The target is YafO, the toxin of a type II toxin-antitoxin system from Pseudomonadaceae: MPSVKVSDLFKEVSDWYAFYTVFHDYKLFGDLPDFFGRDEPLDLADMRHIHLARTAKIQARWSREKRQFNRTTPIGEPENDYWLIYAYDDVAEEYLLLTITGPDAHNRKEWGSYLRTILAEIVEPWILGRWTYPDID

The starting binder is an antibody Fv: VH: QVQLQQSGAELVKPGASVKLSCKASGYTNNNYWIYWVKQRPGQGLEWIGEINPRNGDTNFNEKFKSKATLTVDKSSSTAYMQLSSLTSEDSAVYYCTRSGNMDYWGQGTLVTVSA VL: DIQMTQSPASLSVSVGETVTITCRASENIGINFAWYQQKQGKSPQLLVYAVSKLADGVPSRFSGSGSGTQYSLKINSLQSEDFGSYYCQHDDNDTSTFGGGTKLEIK

Here is the predicted structure of the unmutated complex.
């Protein structure tokens, strides 16, 4: 049965516990929140991202999108472009919440080196078992 | 665990109406559209329409627009479909299902229209 | 008003064979396309969404493909539990349409 863990970095996100609770229910019970959109791998090893509807404009746009895969955040609207970043260890069956990127989450010049640092300093050691995270109550 | 529990079988007379229910349990948010699907015996699936339980917005197959009325009760997490002016062509199993990437279907409600 | 023409209507095959079911849309529907499986006496279940994405728990012997107006479901190395009916679906923000179905029977 998969588990959901929270990195020390994610605990710096405003309202991280609310995001944890919603992500947990989504992954374990299929309870899709209205502000979660397309959920896909990042082209960065075991890292993945979920598009986030953080503004009323995107929330309204997605209210008519019936399929999660079609719920995307826009490249040309930086203020509406946020992603939830997480990783999945398929061997341990464990999710790890990492951060939220944005505004302009699609901008690889702005966010790419940050995400590669998270991969090298957090995700890779965690995959290798060099550290573990406690269960969240 | 997510469940869509549908109301029991209905035996009704031509010209009557029936109201079918679909109760969601195992989750509490209203973020999934509820679809209604018809399947006559030995036949394929027909989309009737759908409702957004958050705001009550609906879309319908034009074939069913005058036949079906969709409503929701947020407090009980229950969606309803009323079928009016029933004929023998309305005899079918009716399914409700939840949209999104994770797909859950109700068990179906058999409606039999018989004189 | 999109029509979905699914073929064949039925197919008699043996375990271990490879099966392809096709669906043609009356107009370009892009990625707004899914496949469902219905076993005898059971509710339908999602197999494939967004043309080629497998639903959770669906074996890798299933694959979806297509674009524009032509779409296919392929089942490699058919298993006994794969017999039943298959339906394609167009589903966008305003309407949804199922294909006529394909009954997959044991030979």
């Amino acid at each position: 049965m998969p588990s959901v863990k929270v990195s020390d970095l994610f605990k710096e996100v405003s309202d991280w516990y609310a995001f944890y609770t919603v992500f947990h229910d989504y992954k374990l019970f299929g309870d899709l929140p209205d502000f979660f959109g397309r959920d896909e791998p990042l082209d960065l090893a075991d890292m993945r991202h979920i598009h986030l509807a953080r503004t009323a404009k995107i929330q309204a746009r997605w209210s008519r999108e019936k399929r999660q895969f079609n719920r995307t955040t826009p490249i040309g609207e930086p203020e509406n472009d946020y992603w939830l970043i997480y990783a999945y260890d398929d061997v341990a069956e464990e999710y790890l919440l990492l951060t939220i990127t944005g505004p302009d989450a699609h901008n690889r010049k702005e966010w790419g080196s940050y995400l590669r640092t998270i991969l090298a300093e957090i995700v890779e050691p965690w995959i290798l078992g060099r550290w573990t995270y406690p269960d969240i109550d | 665990q997510v469940q869509l529990q549908q109301s029991g079988a209905e035996l009704v007379k031509p010209g009557a109406s029936v109201k079918l229910s679909c109760k969601a349990s195992g989750y509490t948010n209203n973020n999934y559209w509820i679809y209604w699907v018809k399947q006559r015996p030995g036949q394929g699936l027909e989309w009737i329409g759908e409702i957004n339980p958050r705001n009550g917005d609906t879309n319908f197959n034009e074939k069913f627009k005058s036949k079906a009325t969709l409503t929701v009760d947020k407090s009980s997490s229950t969606a309803y479909m009323q079928l009016s002016s029933l004929t023998s062509e309305d005899s079918a199993v009716y399914y409700c299902t939840r949209s999104g990437n994770m797909d859950y279907w109700g068990q179906g409600t058999l409606v039999t229209v018989s004189a | 008003d999109i029509q979905m023409t699914q073929s064949p209507a039925s197919l008699s095959v043996s375990v271990g064979e490879t099966v392809t079911i096709t669906c043609r849309a009356s107009e370009n529907i892009g990625i707004n396309f899914a496949w469902y499986q219905q076993k005898q006496g059971k509710s339908p279940q999602l197999l494939v969404y967004a043309v080629s994405k497998l639903a959770d728990g669906v074996p890798s012997r299933f694959s979806g493909s297509g674009s524009g107006t032509q779409y296919s479901l392929k089942i490699n190395s058919l298993q006994s539990e794969d017999f039943g009916s298959y339906y394609c679906q167009h589903d966008d923000n305003d309407t949804s349409t199922f294909g006529g179905g394909t009954k997959l029977e044991i030979k």

The site centers on two stretches of YafO. One runs from Y26 to D34, passing from a helix into a loop. The other, S63 to R71, presents the positive pair K66 and R67 beside the aromatic F69. Strand residues, including the acidic D39 and E40, add to the surface.

Numbering is sequential along each chain and follows no antibody scheme. Structures and outcomes alike are computed predictions, with no assay behind them. Each round mutates the best design so far, called the parent.

Should light-chain D92W with N93H, both in CDR-L3, be considered a downgrade from the starting design? Yes, a predicted downgrade. In the parent, D92 only grazes target K66, but N93 hydrogen-bonds with target R64, E65 and K66. The variant cannot be placed reliably on the target. Losing that polar network or crowding it with two rings could be responsible, and the pair is dropped.

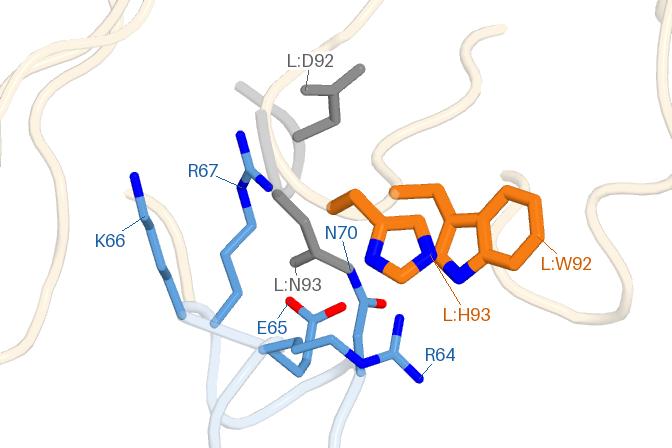
Light-chain D92W and N93H beside target R64 to R67 and N70, with old side chains in gray, new ones in orange and target residues in blue. Here and below, any dashes link polar atoms that lie close in one sampled model; some don't hold up in repeat predictions, and the text doesn't count them.

Compare light-chain Y49F with the parent: which is predicted to bind more tightly? The Y49F variant, which becomes the new parent. This framework residue rests against target F69 both before and after. Removing the hydroxyl may suit that nonpolar neighbor, although the contacts themselves show no difference.

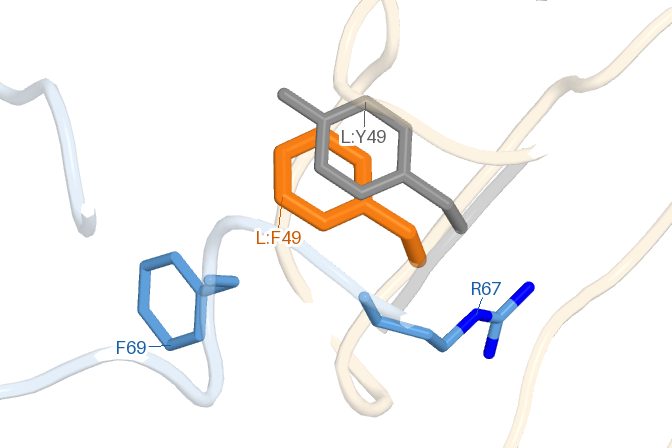
Light-chain Y49F with target R67 and F69.

If we introduce heavy-chain E50M and light-chain A34L, should we expect the binder to improve? No, expect no meaningful change. In CDR-H2, methionine gives up the salt bridge to target K66 but still lies against it, now joined by heavy-chain Y35. The CDR-L1 leucine makes no steady contact where alanine brushed target R67, and heavy-chain Y27 leaves target D31. Gains and losses may cancel, and the parent stays.

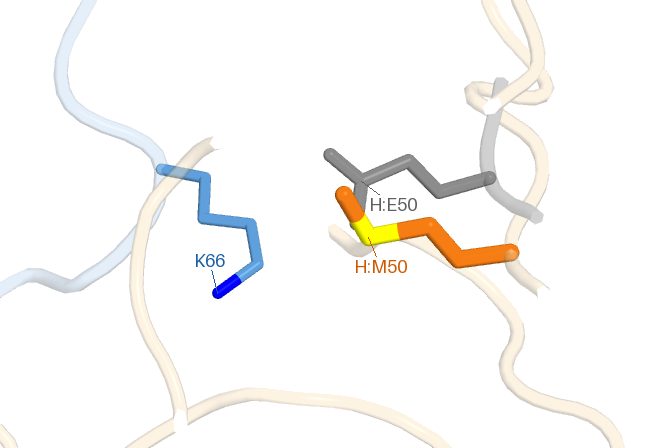
Heavy-chain E50M with target K66.

Is heavy-chain Y32I likely to make the binder stickier? No, predicted binding is about the same, so tyrosine stays. This CDR-H1 residue hydrogen-bonds to the backbone of target G30 and L32 and packs against both. Isoleucine keeps only the L32 packing. Nearby, heavy-chain N31 loses its bond to target L32, while heavy-chain V2 and N30 gain contacts with target F29 and L32, respectively. Packing appears able to make up for the missing bonds.

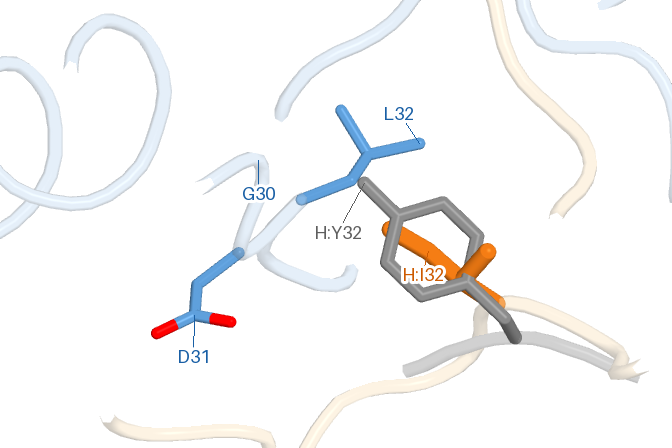
Heavy-chain Y32I with target G30, D31 and L32.

Does heavy-chain S99Y with light-chain F49V count as a downgrade? Yes, a large one in the prediction, and neither is kept. The parent's S99, in CDR-H3, just reaches target K66, while its F49 leans on target F69. No dependable arrangement emerges for the variant. Tyrosine may be too bulky, or valine too small to cover target F69, but this round cannot separate the two.

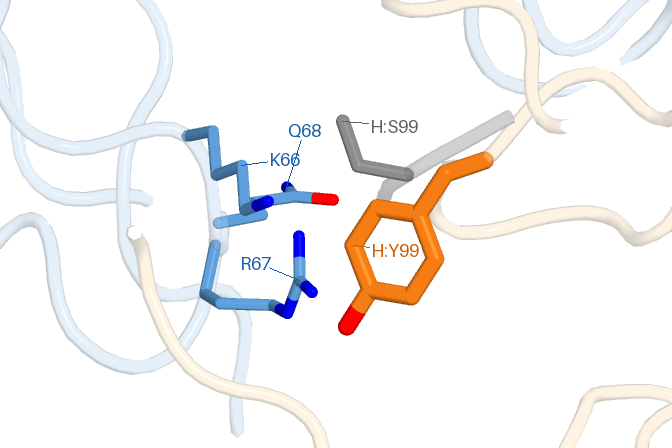
Heavy-chain S99Y with target K66, R67 and Q68.

Between heavy-chain Y32T and the parent, which is expected to hold the target more tightly? The parent is. The variant's placement is too uncertain to read contacts from. Threonine branches like the tolerated isoleucine but is smaller and more polar, which suggests that this position needs enough hydrophobic surface to cover target L32.

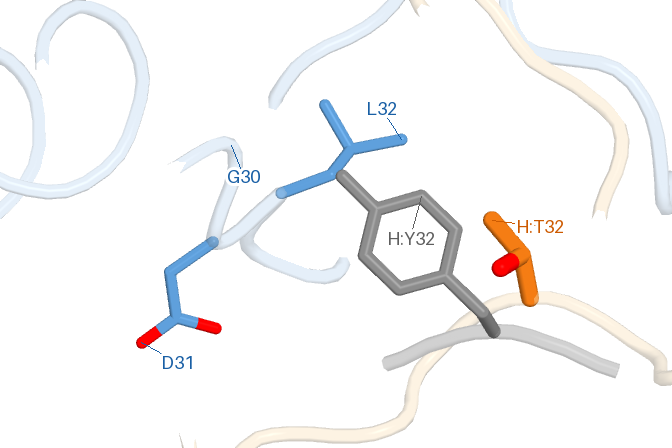
Heavy-chain Y32T with target G30, D31 and L32.

Should we expect an improvement from heavy-chain M102E, in CDR-H3? No, expect a decline. Methionine sits against target G30, whereas the glutamate variant finds no convincing fit. A negative charge may be unwelcome at a site that includes the target's acidic D31 and D39. The parent is unchanged.

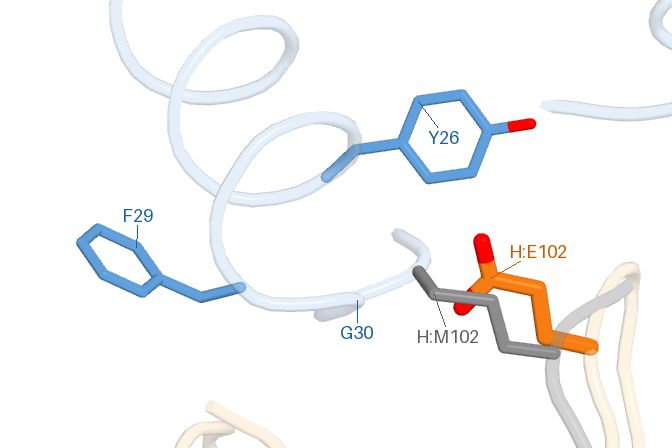
Heavy-chain M102E, overlaid on the parent's pose, with target Y26, F29 and G30.

Are heavy-chain E50D and R98V together likely to make the binder stickier? Yes, it is predicted to be stickier, and both carry forward. The shorter aspartate retains the salt bridge and packing with target K66. At the base of CDR-H3, valine has no steady target contact, replacing an arginine that only skims target G30.

Elsewhere, heavy-chain N31 gains contacts with target D34 and R71, and heavy-chain Y35 meets target K66, while light-chain N93 loses a backbone hydrogen bond to that lysine. The loops may be settling into a better fit, but this round alone credits neither mutation.

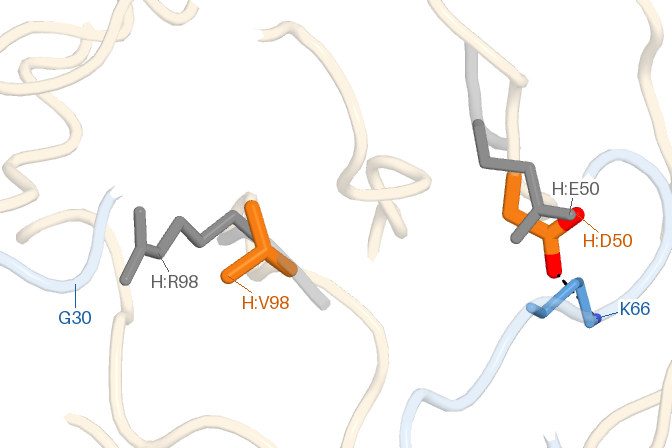
Heavy-chain E50D and R98V with target G30 and K66.

Should heavy-chain M102R be considered a downgrade? No, it is a large predicted upgrade and becomes the parent. Neither the methionine in this background nor the arginine touches the target steadily, so the effect looks indirect. Neighboring heavy-chain N101 gains hydrogen bonds to target Q68 and the backbone of target D39. In exchange, heavy-chain S99 and light-chain N32 lose bonds to target K66 and N70, and light-chain D91 loses packing against target R67.

Since glutamate at this position fares poorly, charge is a plausible explanation. A positive residue may complement the target's acidic patch or help shape CDR-H3.

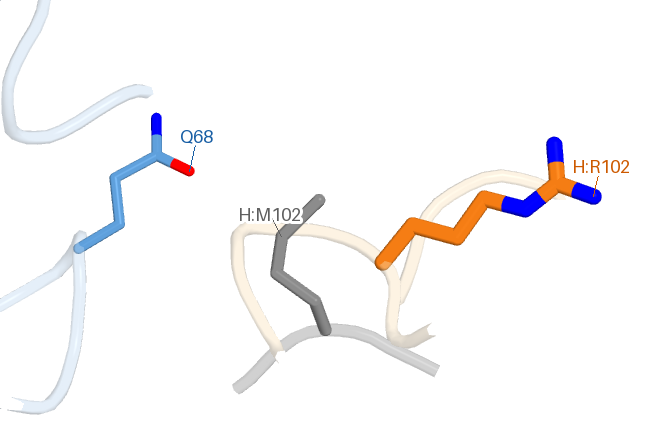
Heavy-chain M102R with target Q68.

Compare the heavy-chain D50E and S99I double mutant with the parent: which is modelled as the tighter binder? The parent, by a wide margin. Glutamate keeps the salt bridge to target K66, and isoleucine packs against target R67, which serine hardly reaches. Light-chain Q89 also gains a bond to that arginine, but light-chain I31 loses target F69. The added contacts may come at the cost of the wider fit, with either mutation to blame.

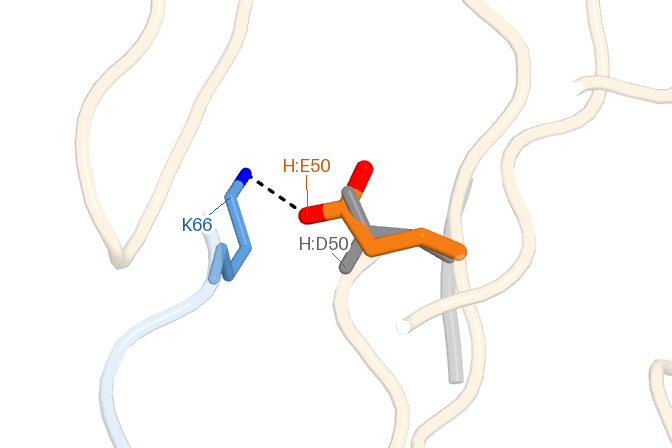
Heavy-chain D50E with target K66.

If we introduce heavy-chain W33Y in CDR-H1, should the binder improve? No, expect a decline, so tryptophan stays. Both rings lie against target R64 and K66, but only tryptophan hydrogen-bonds to the backbone of target S63. Its indole probably positions a donor where tyrosine's hydroxyl cannot substitute.

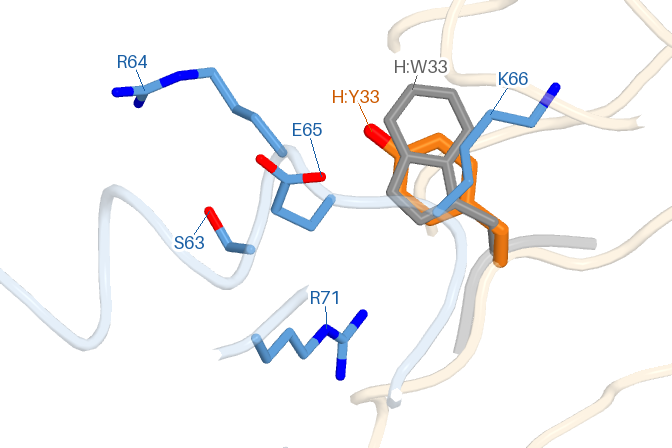
Heavy-chain W33Y with target S63 to K66 and R71.

Is heavy-chain D50E alone likely to make the binder stickier? No, it is predicted to be far less sticky and is discarded. The salt bridge to target K66 survives, yet light-chain I31 again loses target F69, this time without S99I. One extra methylene may nudge the partners out of register. Since swapping glutamate for the similarly long methionine made little difference in an earlier pair, length may matter more here than simply having a charge.

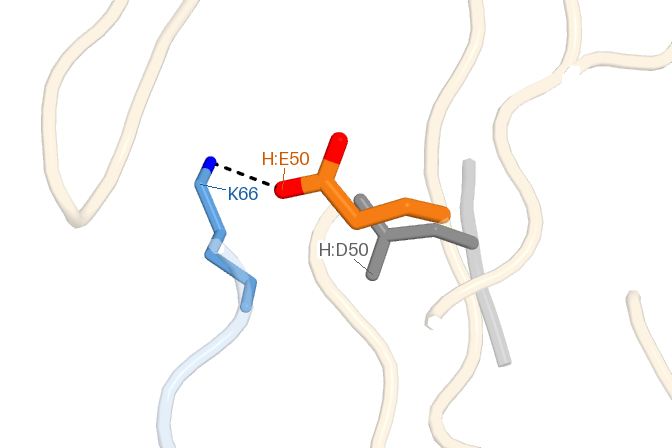
Heavy-chain D50E beside target K66.

Is restoring arginine with heavy-chain V98R a downgrade? Yes, a steep computed downgrade. Unlike valine, arginine hydrogen-bonds to the backbone of target G30, and other binder residues gain contacts with target R67 and N70. However, heavy-chain V2 and N101 lose their backbone hydrogen bonds with target F29 and Q68, and heavy-chain N31 stops packing against target L32. Valine stays, apparently because a compact residue lets its neighbors seat well.

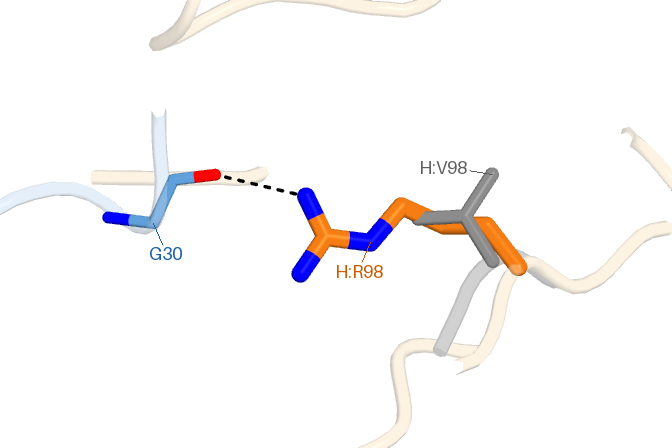
Heavy-chain V98R with target G30.

Which is predicted to bind more tightly, heavy-chain N31G or the parent? The parent, by far. This CDR-H1 asparagine hydrogen-bonds to the backbone of target L32, packs against target L32 and D34, and bonds through its own backbone to target R71. Glycine keeps only glancing contact. The binder shifts, with heavy-chain Y27 moving from target D31 to F29 and G30, and heavy-chain V2 losing its hold there. The asparagine seems to anchor the loop.

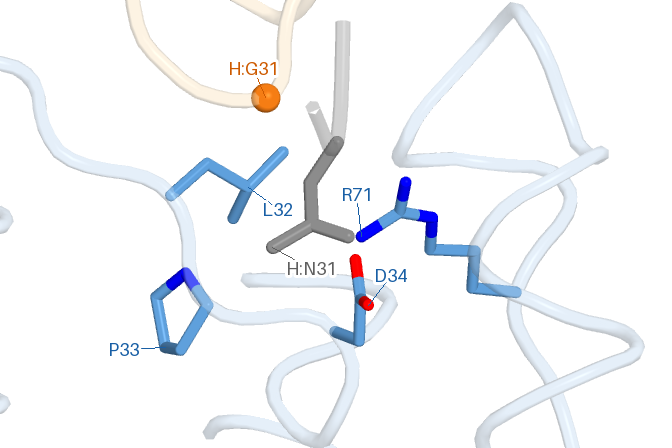
Heavy-chain N31G with target L32, P33, D34 and R71.

Should we expect heavy-chain N52L, in CDR-H2, to improve the binder? No, expect a sharp decline. Leucine touches target S63 but cannot reproduce asparagine's hydrogen bond to its backbone. Heavy-chain W33 also loses target R64, and heavy-chain V2 loses target F29 and G30. A small polar side chain here probably helps align the wider interface.

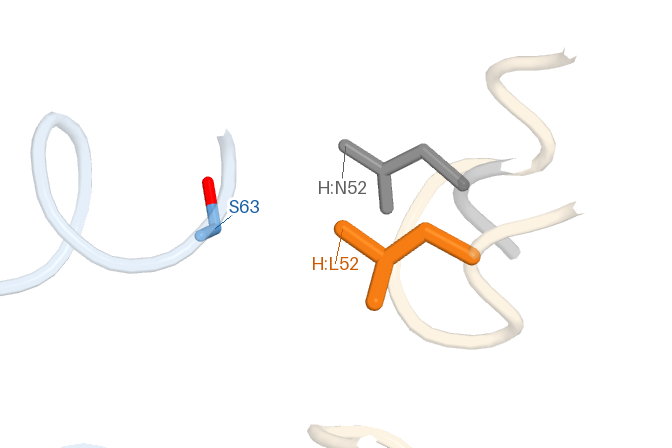
Heavy-chain N52L with target S63.

The best design overall carries light-chain Y49F and heavy-chain E50D, R98V and M102R. It is predicted to bind far better than the start, and its interface is modelled with confidence.

Its sequence is: VH: QVQLQQSGAELVKPGASVKLSCKASGYTNNNYWIYWVKQRPGQGLEWIGDINPRNGDTNFNEKFKSKATLTVDKSSSTAYMQLSSLTSEDSAVYYCTVSGNRDYWGQGTLVTVSA VL: DIQMTQSPASLSVSVGETVTITCRASENIGINFAWYQQKQGKSPQLLVFAVSKLADGVPSRFSGSGSGTQYSLKINSLQSEDFGSYYCQHDDNDTSTFGGGTKLEIK

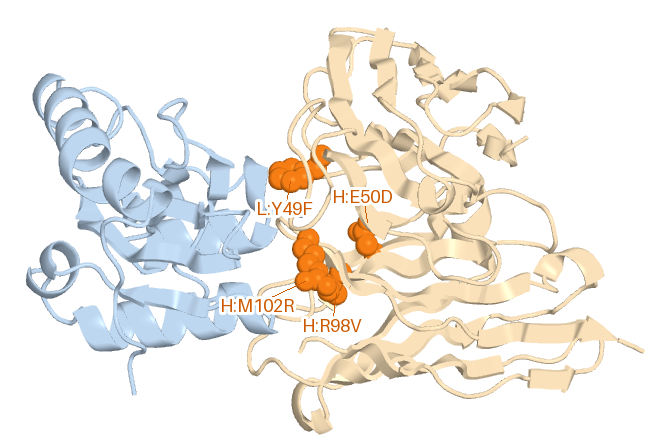
The whole final complex, with the target in pale blue, the binder in pale orange and side chains that differ from the start as orange spheres.

The predictions favor a binder that meets target K66 and R67 with short acids, at heavy-chain D50 and light-chain D91, and covers target F69 with nonpolar side chains, including light-chain F49 and I31. They favor hydrogen bonds to the target backbone from heavy-chain N31, W33 and N52, along with hydrophobic bulk at heavy-chain position 32. In CDR-H3, they prefer a compact valine at 98 and a positive arginine at 102, though neither steadily touches YafO.

On the heavy chain, they argue against glutamate at 50 or 102, arginine at 98, threonine at 32, and giving up the hydrogen bonds at 31, 33 or 52. Bulky replacements at heavy-chain 99 or light-chain 92 and 93, and valine at light-chain 49, also look risky, although that evidence comes only from paired mutations.